The target was a DUF2509 domain-containing protein from Pantoea, and the sequence used may represent only one domain of it. The binding site centered on a β-strand and took in nearby helical and loop residues, including a proline- and glycine-rich loop near the C-terminus.

Target sequence: MKQAGNSTLGMVLLVLLMGGLTLHATRTRLAQGMVLVADEQQHHQDFWLAAGALQWGKVQHWPQTPGWQCQWWVTEQWRSCLLRMEDDRGLLQGSGTGRELALWHWVSLQGNQIRFRAHGWIDYCPLADAALCQAAARIQPGGNPGSDAAAGDEY

Starting binder, a 123-residue nanobody (VHH): EVQLVESGGGLVQPGRSLTLSCAASGFTFSNNLMGWYRQAPGKQRELVAAINDVNTLYADSVKGRFTISRDNAKNSIYLQMNSLRPEDTALYYCAKSRTGIVSPFNDDLFDYWGQGTQVTVSS

Backbone model:
């Protein structure tokens, strides 16, 4: 009933080989897709941390001192920083504490409080001077005037 | 009612380690932020590290060298200080905050303070 021979064995080996190649290719594509999904999840987490920090910073009290000033909410992992500029303008930065992704919003300065400007949301630092953008990252939570005050003196 | 008592300070050589302890009473650690501040002679007080139930925060000058930890059963926090340097010489304070917020321009967010323990790093 069954024919046994080199032709039948060859067909079985071909099927096994094709099956093995197909499984390998599928596993490789799955692994690449899982890496992309993990990167997407990290980006979403960092984005929501930055967005939360930005909204939190909007309602904080900010002294009327020139330069970058930062506050941290440890529980939420939020870092919010304000740059006071001329003509009652400011730039608010929000990020997750220790995270690189940041969001910005143009604000109006009203004493020790700030208010979002219409259409002021930005996902990149809008300042022409890149060194000024980077100065916010040097602000420390320690309350040391030397570390924070030095950034304020460079406008 | 709230009491914070620091211990573990001393004189050590550069490159050595110390562990500071802060025993707390009069409140529950749940969602209270605890922190270590230090003040060197002639300088203003600065945050070293802070911890609550969910997260930590470190000053950049101590990242990778210092580790803050807590033991809820003992109502205590600890600061493990490794690779000590002469610039770490300071009076170290334990402090408590009910807000969980750290603001370099507002030390009043920490409402209770210990008496401090001296750390001196010198050859």
């Amino acid at each position: 009933m069954k024919q046994a021979g080199n032709s039948t064995l060859g067909m079985v080996l071909l099927v096994l080989l094709m099956g093995g190649l197909t499984l390998h290719a599928t596993r490789t594509r799955l692994a690449q897709g899982m890496v992309l999904v993990a990167d997407e999840q990290q980006h979403h987490q960092d984005f929501w941390l930055a967005a939360g920090a930005l909204q939190w910073g909007k309602v904080q009290h900010w002294p009327q001192t020139p330069g970058w000033q930062c506050q941290w909410w440890v529980t939420e992992q939020w870092r919010s920083c304000l740059l006071r500029m001329e003509d009652d303008r400011g730039l608010l930065q929000g990020s997750g504490t220790g995270r690189e992704l940041a969001l910005w919003h143009w604000v109006s300065l009203q004493g020790n409080q700030i208010r979002f400007r219409a259409h002021g949301w930005i996902d990149y630092c809008p300042l022409a001077d890149a060194a000024l953008c980077q100065a916010a990252a040097r602000i420390q939570p320690g309350g040391n005037p030397g570390s924070d005050a030095a950034a304020g003196d460079e406008y | 009612e709230v009491q914070l008592v620091e211990s573990g300070g001393g004189l050590v050589q550069p490159g050595r380690s110390l562990t500071l302890s802060c025993a707390a009473s009069g409140f529950t650690f749940s969602n209270n932020l605890m922190g270590w501040y230090r003040q060197a002679p002639g300088k203003q007080r600065e945050l070293v590290a802070a911890i609550n139930d969910v997260n930590t925060l470190y000053a950049d000058s101590v990242k990778g060298r210092f580790t803050i930890s807590r033991d809820n059963a003992k109502n205590s926090i600890y600061l493990q200080m490794n690779s000590l340097r002469p610039e770490d010489t300071a009076l170290y304070y334990c402090a408590k905050s009910r807000t969980g917020i750290v603001s370099p321009f507002n030390d009043d967010l920490f409402d209770y303070w210990g008496q401090g323990t001296q750390v001196t790093v010198s050859s």

All structures and changes in binding were computed, and none was measured in the laboratory. Numbering is sequential along each chain and follows no antibody scheme. Residues belong to the binder unless identified as the target's.

In the starting model, CDR3 ran along the strand, with Gly100 and Val102 forming backbone hydrogen bonds to target Val74 and Trp72. Ile101 lay against target Trp56 and Trp73, and Phe105 against target Trp62, Pro63, Gln69 and Gln71. CDR2 met the region around target Thr75, while framework residues reached the C-terminal loop. This design was the first baseline, the best design so far, from which each step was made and against which it was judged.

In step 1, Asn55Ser and Phe105Met were combined, and predicted binding suffered greatly. Asn55 had hydrogen-bonded to the backbone of target Val74 and Thr75, and Phe105 had covered the patch around target Trp62. The variant could not be placed reliably on the target, so its contacts were unknown. Either serine's shorter reach or the loss of the aromatic ring may have been responsible.

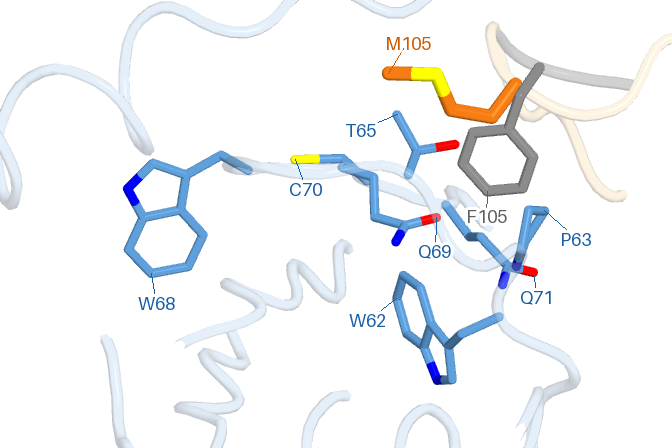
Phe105Met beside target Trp62, Pro63, Gln69 and Gln71, with the old side chain in gray, the new one in orange and target residues in blue. Dashes in these pictures mark polar contacts in a single prediction; the discussion ignores those that don't recur across predictions.

Within CDR3, the Pro104Asn substitution of step 2 increased predicted affinity. Proline had rested against target Trp72 and Pro141. Asparagine instead touched target Ile139 and hydrogen-bonded to the backbone of target Cys70 through both its own backbone and its side chain. Neighboring Ser103 gained a backbone bond to target Gly142. Proline lacks an amide hydrogen and restricts the chain, so replacing it probably let CDR3 pair further along the strand. This variant became the baseline.

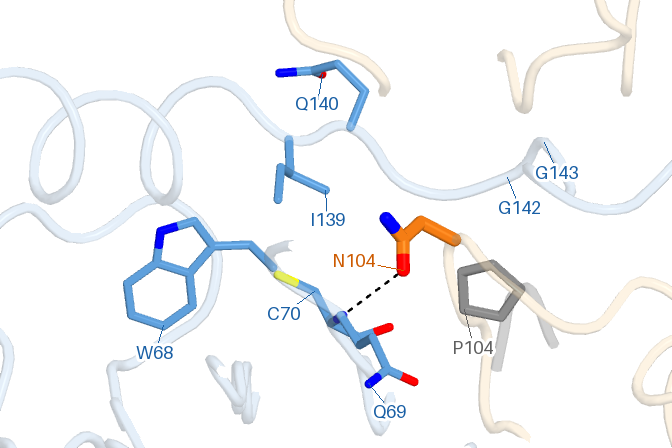
Pro104Asn with target Gln69, Cys70, Ile139 and Gly142.

With Thr56Ala, Ile101Val, Asn104Pro and Asp107Ser in step 3, the binder was predicted to hold the target far less firmly. No dependable pose emerged. Restoring proline presumably removed the bonds to target Cys70, and valine shortened the side chain facing target Trp56 and Trp73. Thr56 had bonded to target Gln77 through its backbone, and Asp107 had only grazed target Asn144. The four effects could not be separated.

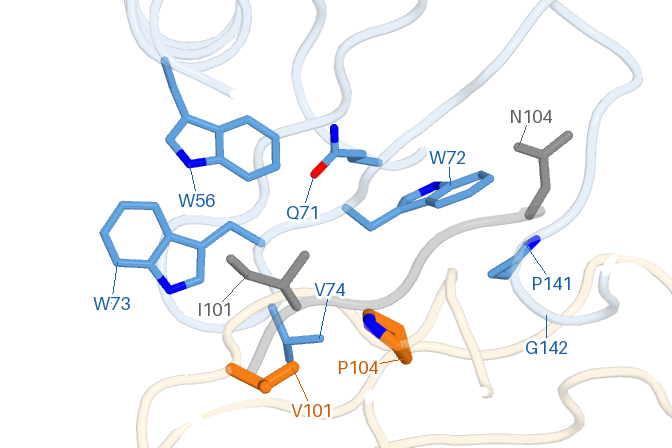
Asn104Pro and Ile101Val superimposed on the baseline pose, with target Trp56, Trp72, Trp73 and Pro141.

Introducing Asn52Asp and Arg98Ser in step 4 raised predicted binding. In CDR2, Asp52 kept the hydrogen bond to the side chain of target Thr75 and added one to its backbone, although Ile101 lost contact with target Trp73. A carboxylate can accept bonds from a hydroxyl and a backbone amide at once, which plausibly suited this threonine. Position 98 made no consistent target contact before or after, but an indirect contribution could not be excluded. Both substitutions were carried forward.

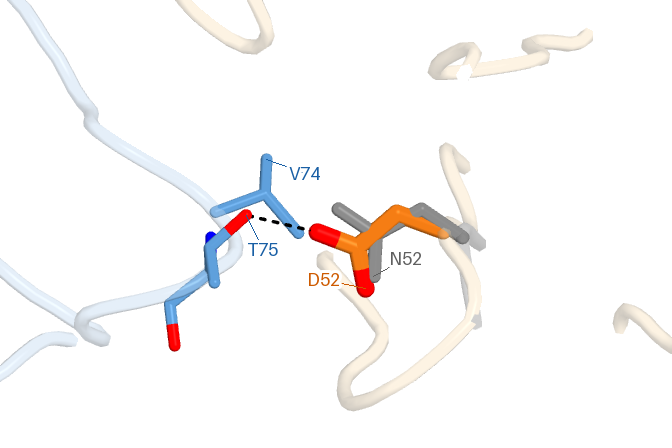
Asn52Asp next to target Val74 and Thr75.

In step 5, Ile101Val and Asn104Pro, when placed in the baseline, seemed strongly unfavorable to modelled binding. Val101 touched both target Trp56 and Trp73, whereas Pro104 gave up the bonds to target Cys70 and Asn144 and returned to lying against target Trp72 and Pro141. Ser103 lost its backbone bond to target Gly142, and Phe105 lost contact with target Trp62. New bonds from Asn55 to target Val74 and from Ser103 to target Gln71 did not compensate. Read alongside step 2, this pointed to proline as the likelier cause.

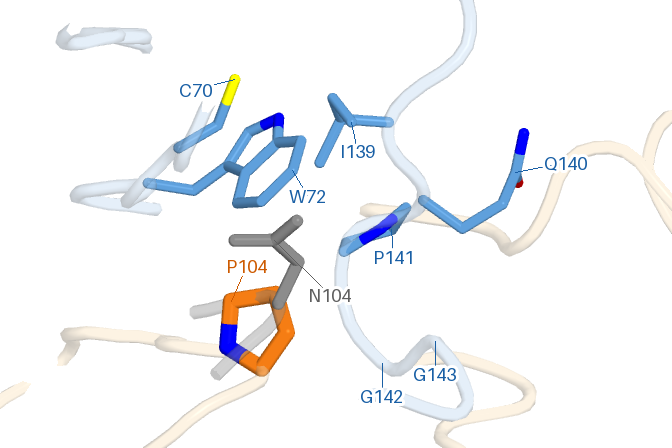
Asn104Pro with target Cys70, Trp72, Ile139 and Pro141.

As for Asn55Gly, Gly100His, Asn104Asp and Leu109Asp in step 6, computed binding improved. Gly55 gave up a hydrogen bond to target Thr75 and only brushed the surface, while His100 preserved the backbone bond to target Val74. Asp104 kept the bonds to target Cys70, lost the one to target Asn144 and added contact with target Gln69. Position 109 had no lasting contact in either form. In the framework, Tyr37 gained a bond to the backbone of target Gly142 and packed against target Gly142 and Pro145. Closer engagement of this loop may explain the gain, though no single substitution could be credited. All four entered the baseline.

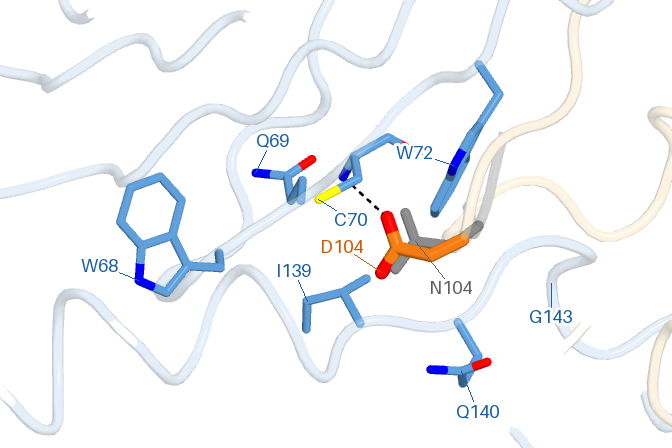
Asn104Asp among target Gln69, Cys70, Trp72 and Ile139.

Within the binder, Asp52Asn, Thr56Ala, His100Gly and Ile101Phe in step 7 sharply decreased predicted affinity. The variant's position on the target was uncertain. Asn52 gave up the carboxylate that had engaged target Thr75, and phenylalanine may have been too bulky beside target Trp56 and Trp73. Thr56 and His100 had bonded through their backbones, so any effect there may have involved loop shape.

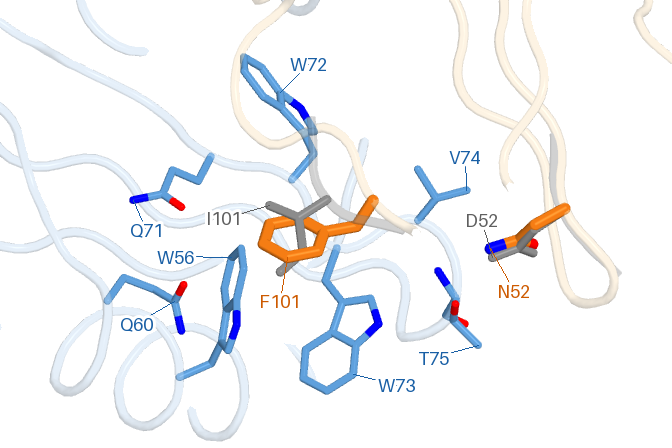
Ile101Phe and Asp52Asn overlaid on the baseline pose, with target Trp56, Trp73, Val74 and Thr75.

With Phe105Val alone in step 8, the modelled binder held the target much less firmly. The phenyl ring had spanned target Trp62, Pro63, Gln69 and Gln71, and without it no convincing complex was obtained. Valine is hydrophobic but short and branched, and probably could not cover this broad patch. The result suggested that losing the ring had also mattered in step 1.

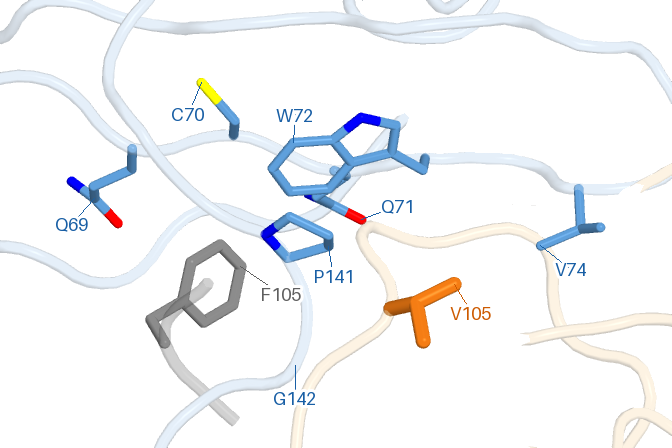
Phe105Val laid onto the baseline pose, with target Gln69, Cys70, Gln71 and Trp72.

Introducing His100Ile and Asp104Ser in step 9 greatly lowered expected binding. The original residues had bonded to target Val74 and Cys70, at either end of the paired segment, and the new contacts could not be established. Serine may have been too short to replace the aspartate side chain, or β-branched isoleucine may have disturbed the pairing.

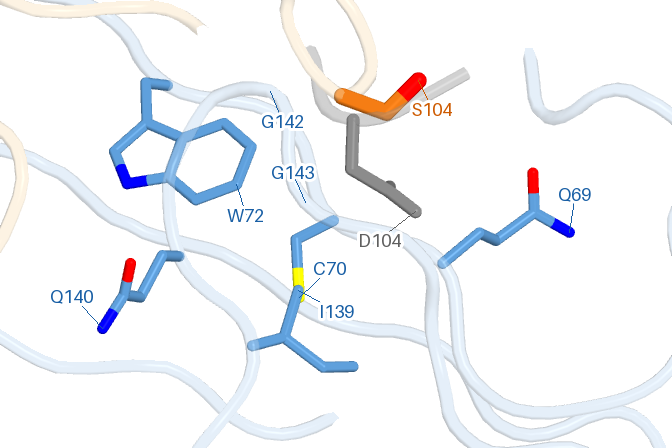
Asp104Ser near target Gln69, Cys70, Trp72 and Ile139.

In step 10, Asp52Gln, Tyr58Phe, Ser103Val and Asp107Val together appeared highly unfavorable to predicted binding. No trustworthy pose was found. In the baseline, Ser103 had touched target Gln71 and formed backbone bonds to target Gly142 and Gly143, while Asp107 had bonded to the backbone of target Asn144. A valine side chain cannot make that last bond, and glutamine at 52 may have been too long for target Thr75. Tyr58 had only skimmed target Pro141 and seemed a less likely cause.

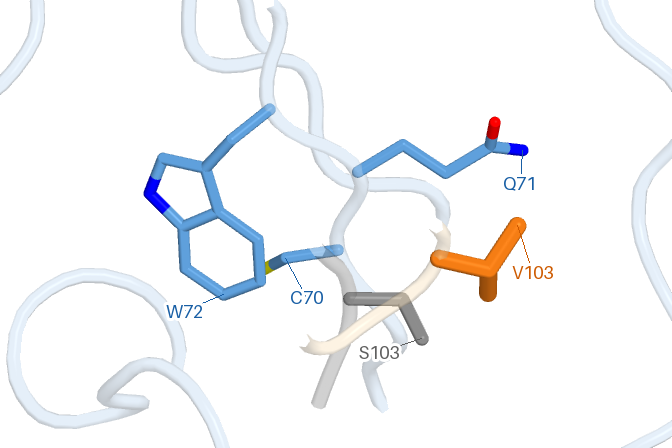
Ser103Val beside target Cys70, Gln71 and Trp72.

In the case of Leu33Trp, Gly55Lys, Ile101Pro and Val102Ser in step 11, computed binding suffered severely. The variant had no well-defined placement, leaving several possible explanations. Tryptophan and lysine added bulk near target Val74. Proline constrained the middle of the paired segment, and serine removed the hydrophobic side chain that had met target Pro141.

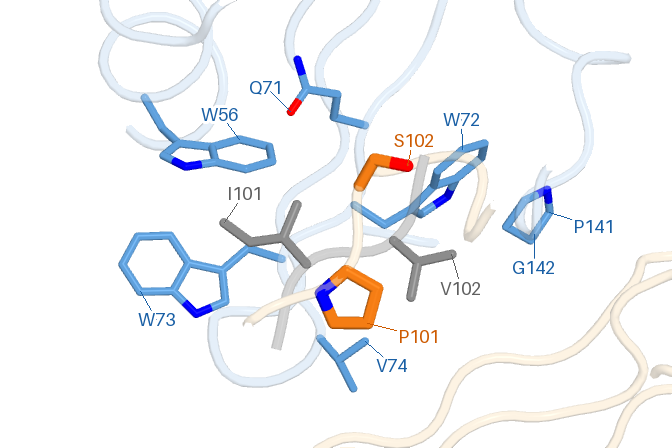
Val102Ser and Ile101Pro superimposed on the baseline pose, with target Trp56, Trp72, Trp73 and Pro141.

Within CDR2, Leu57Val and Ala59Asn in step 12 did not appreciably alter predicted affinity. Val57 retained contact with target Trp72 and Pro141 and exchanged target Val74 for Thr97. Asn59 settled against target Gln140, which alanine had scarcely reached. These modest shifts may have been individually neutral or may have offset one another. Neither substitution was kept.

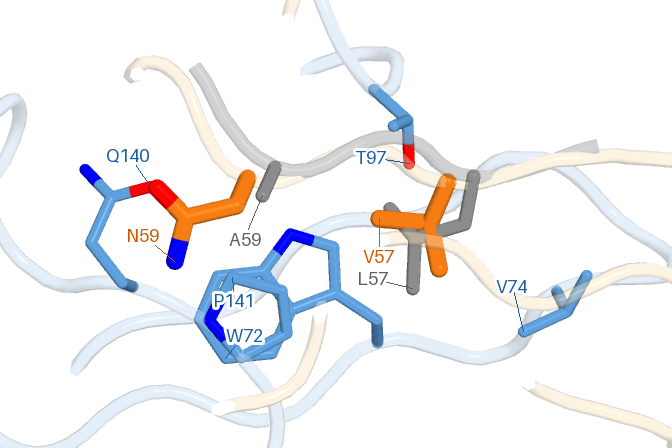
Leu57Val and Ala59Asn with target Trp72, Val74, Thr97, Gln140 and Pro141.

With Asp52Tyr and Asp107Leu in step 13, the binder was expected to hold the target far less firmly. The aspartates had hydrogen-bonded to target Thr75 and Asn144, respectively, and the variant could not be positioned with confidence. As in step 10, both carboxylates were replaced at once, suggesting that at least one of these sites preferred a compact hydrogen-bond acceptor.

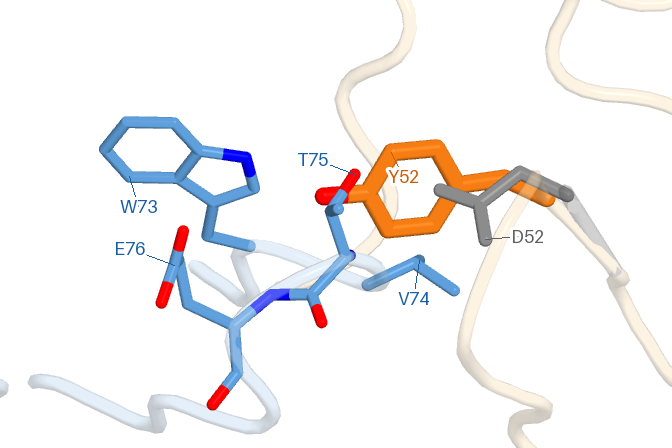
Asp52Tyr overlaid on the baseline pose, with target Trp73, Val74, Thr75 and Glu76.

Introducing Asp104Trp in step 14 lowered modelled binding. Tryptophan touched more of the target, reaching its Pro63, and made backbone bonds to target Cys70 and Gly143. However, the side-chain bond to target Cys70 disappeared, Tyr37 lost its bond to target Gly142, and both Tyr37 and Arg45 lost contact with target Pro145. The large ring probably disturbed the fit between the target's loop and the framework. Keeping the backbone pairing at 104 was evidently not sufficient, and aspartate was retained.

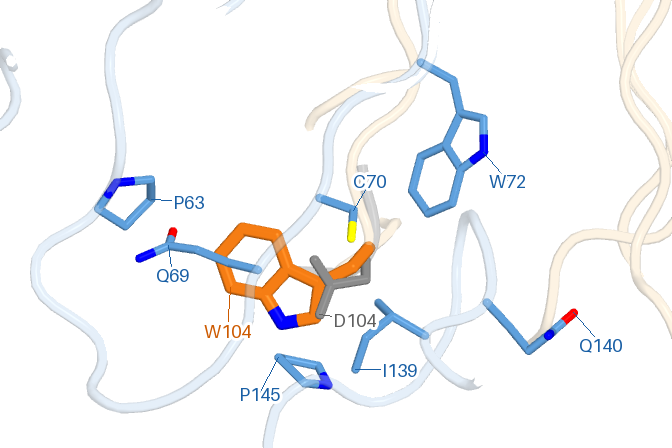
Asp104Trp among target Pro63, Gln69, Cys70, Trp72, Ile139 and Pro145.

In step 15, Tyr58Arg, when placed in the baseline, seemed inconsequential for predicted binding. Tyrosine had made only marginal contact with target Pro141, and arginine made no persistent contact at all. A position so peripheral could presumably absorb a change in shape and charge. The baseline kept tyrosine.

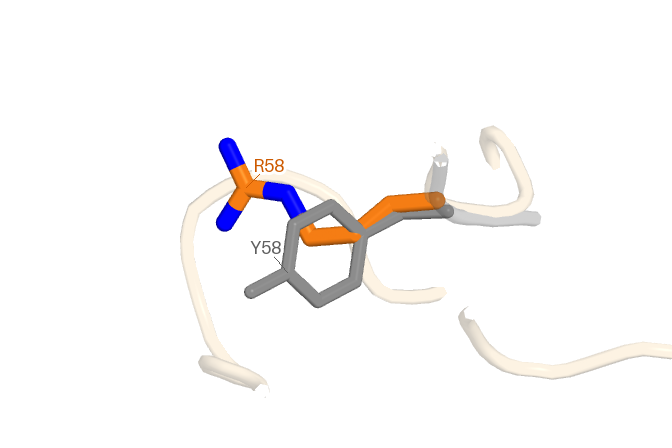
Tyr58Arg, with no target residue close enough to be drawn.

As for Gly55Val in step 16, predicted binding suffered. Valine packed against target Val74 and Gln77, which glycine had hardly touched. Elsewhere, Tyr37 lost its bond to target Gly142 and its contact with target Pro145, and Gln44 no longer packed against target Asn144. A branched residue here may have reshaped CDR2 or tilted the binder. As in step 14, added local contact came with losses at the framework, and the substitution was not adopted.

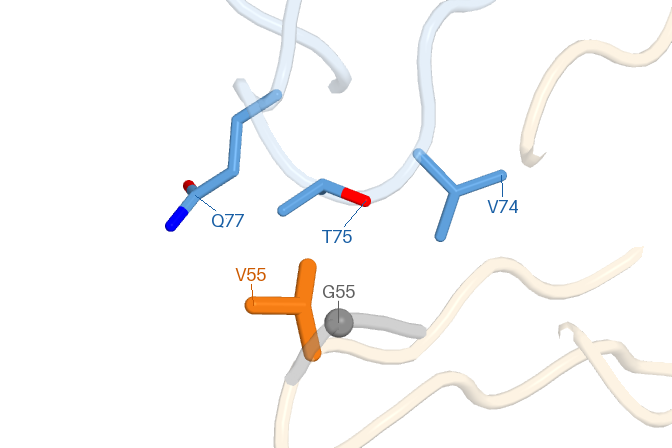
Gly55Val beside target Val74, Thr75 and Gln77.

The best design overall was the one produced in step 6, which differed from the start by Asn52Asp, Asn55Gly, Arg98Ser, Gly100His, Pro104Asp and Leu109Asp. It was predicted to bind far better than the starting design, and its interface was modelled with confidence.

Final sequence: EVQLVESGGGLVQPGRSLTLSCAASGFTFSNNLMGWYRQAPGKQRELVAAIDDVGTLYADSVKGRFTISRDNAKNSIYLQMNSLRPEDTALYYCAKSSTHIVSDFNDDDFDYWGQGTQVTVSS

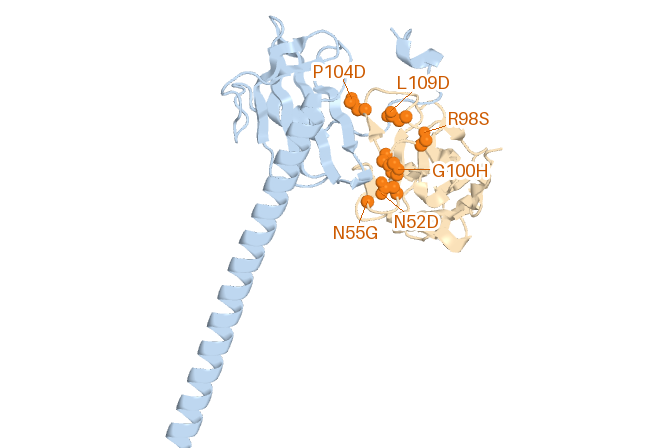
The whole final complex, with the target in pale blue, the binder in pale orange and the side chains that differ from the start as orange spheres.

Taken together, the predictions favored a CDR3 whose backbone at positions 100, 102 and 104 paired with target Val74, Trp72 and Cys70. At 104 they preferred a compact polar residue, asparagine or aspartate, whose side chain could also bond to the target backbone. At 105 they favored phenylalanine across the patch around target Trp62. Ile101 and Val102 supplied aliphatic packing, although neither was varied alone.

Around this core, the best models used aspartate at 52 for target Thr75 and at 107 for target Asn144, preferences inferred only from combined substitutions. They favored glycine over valine at 55, accepted leucine or valine at 57, and tolerated the changes tried at 58 and 59. They also kept the target's C-terminal loop against Ser103 and the framework, notably Tyr37. The predictions argued against proline in the paired segment, tryptophan at 104, loss of the ring at 105, and added bulk that gained local contact at the expense of that loop.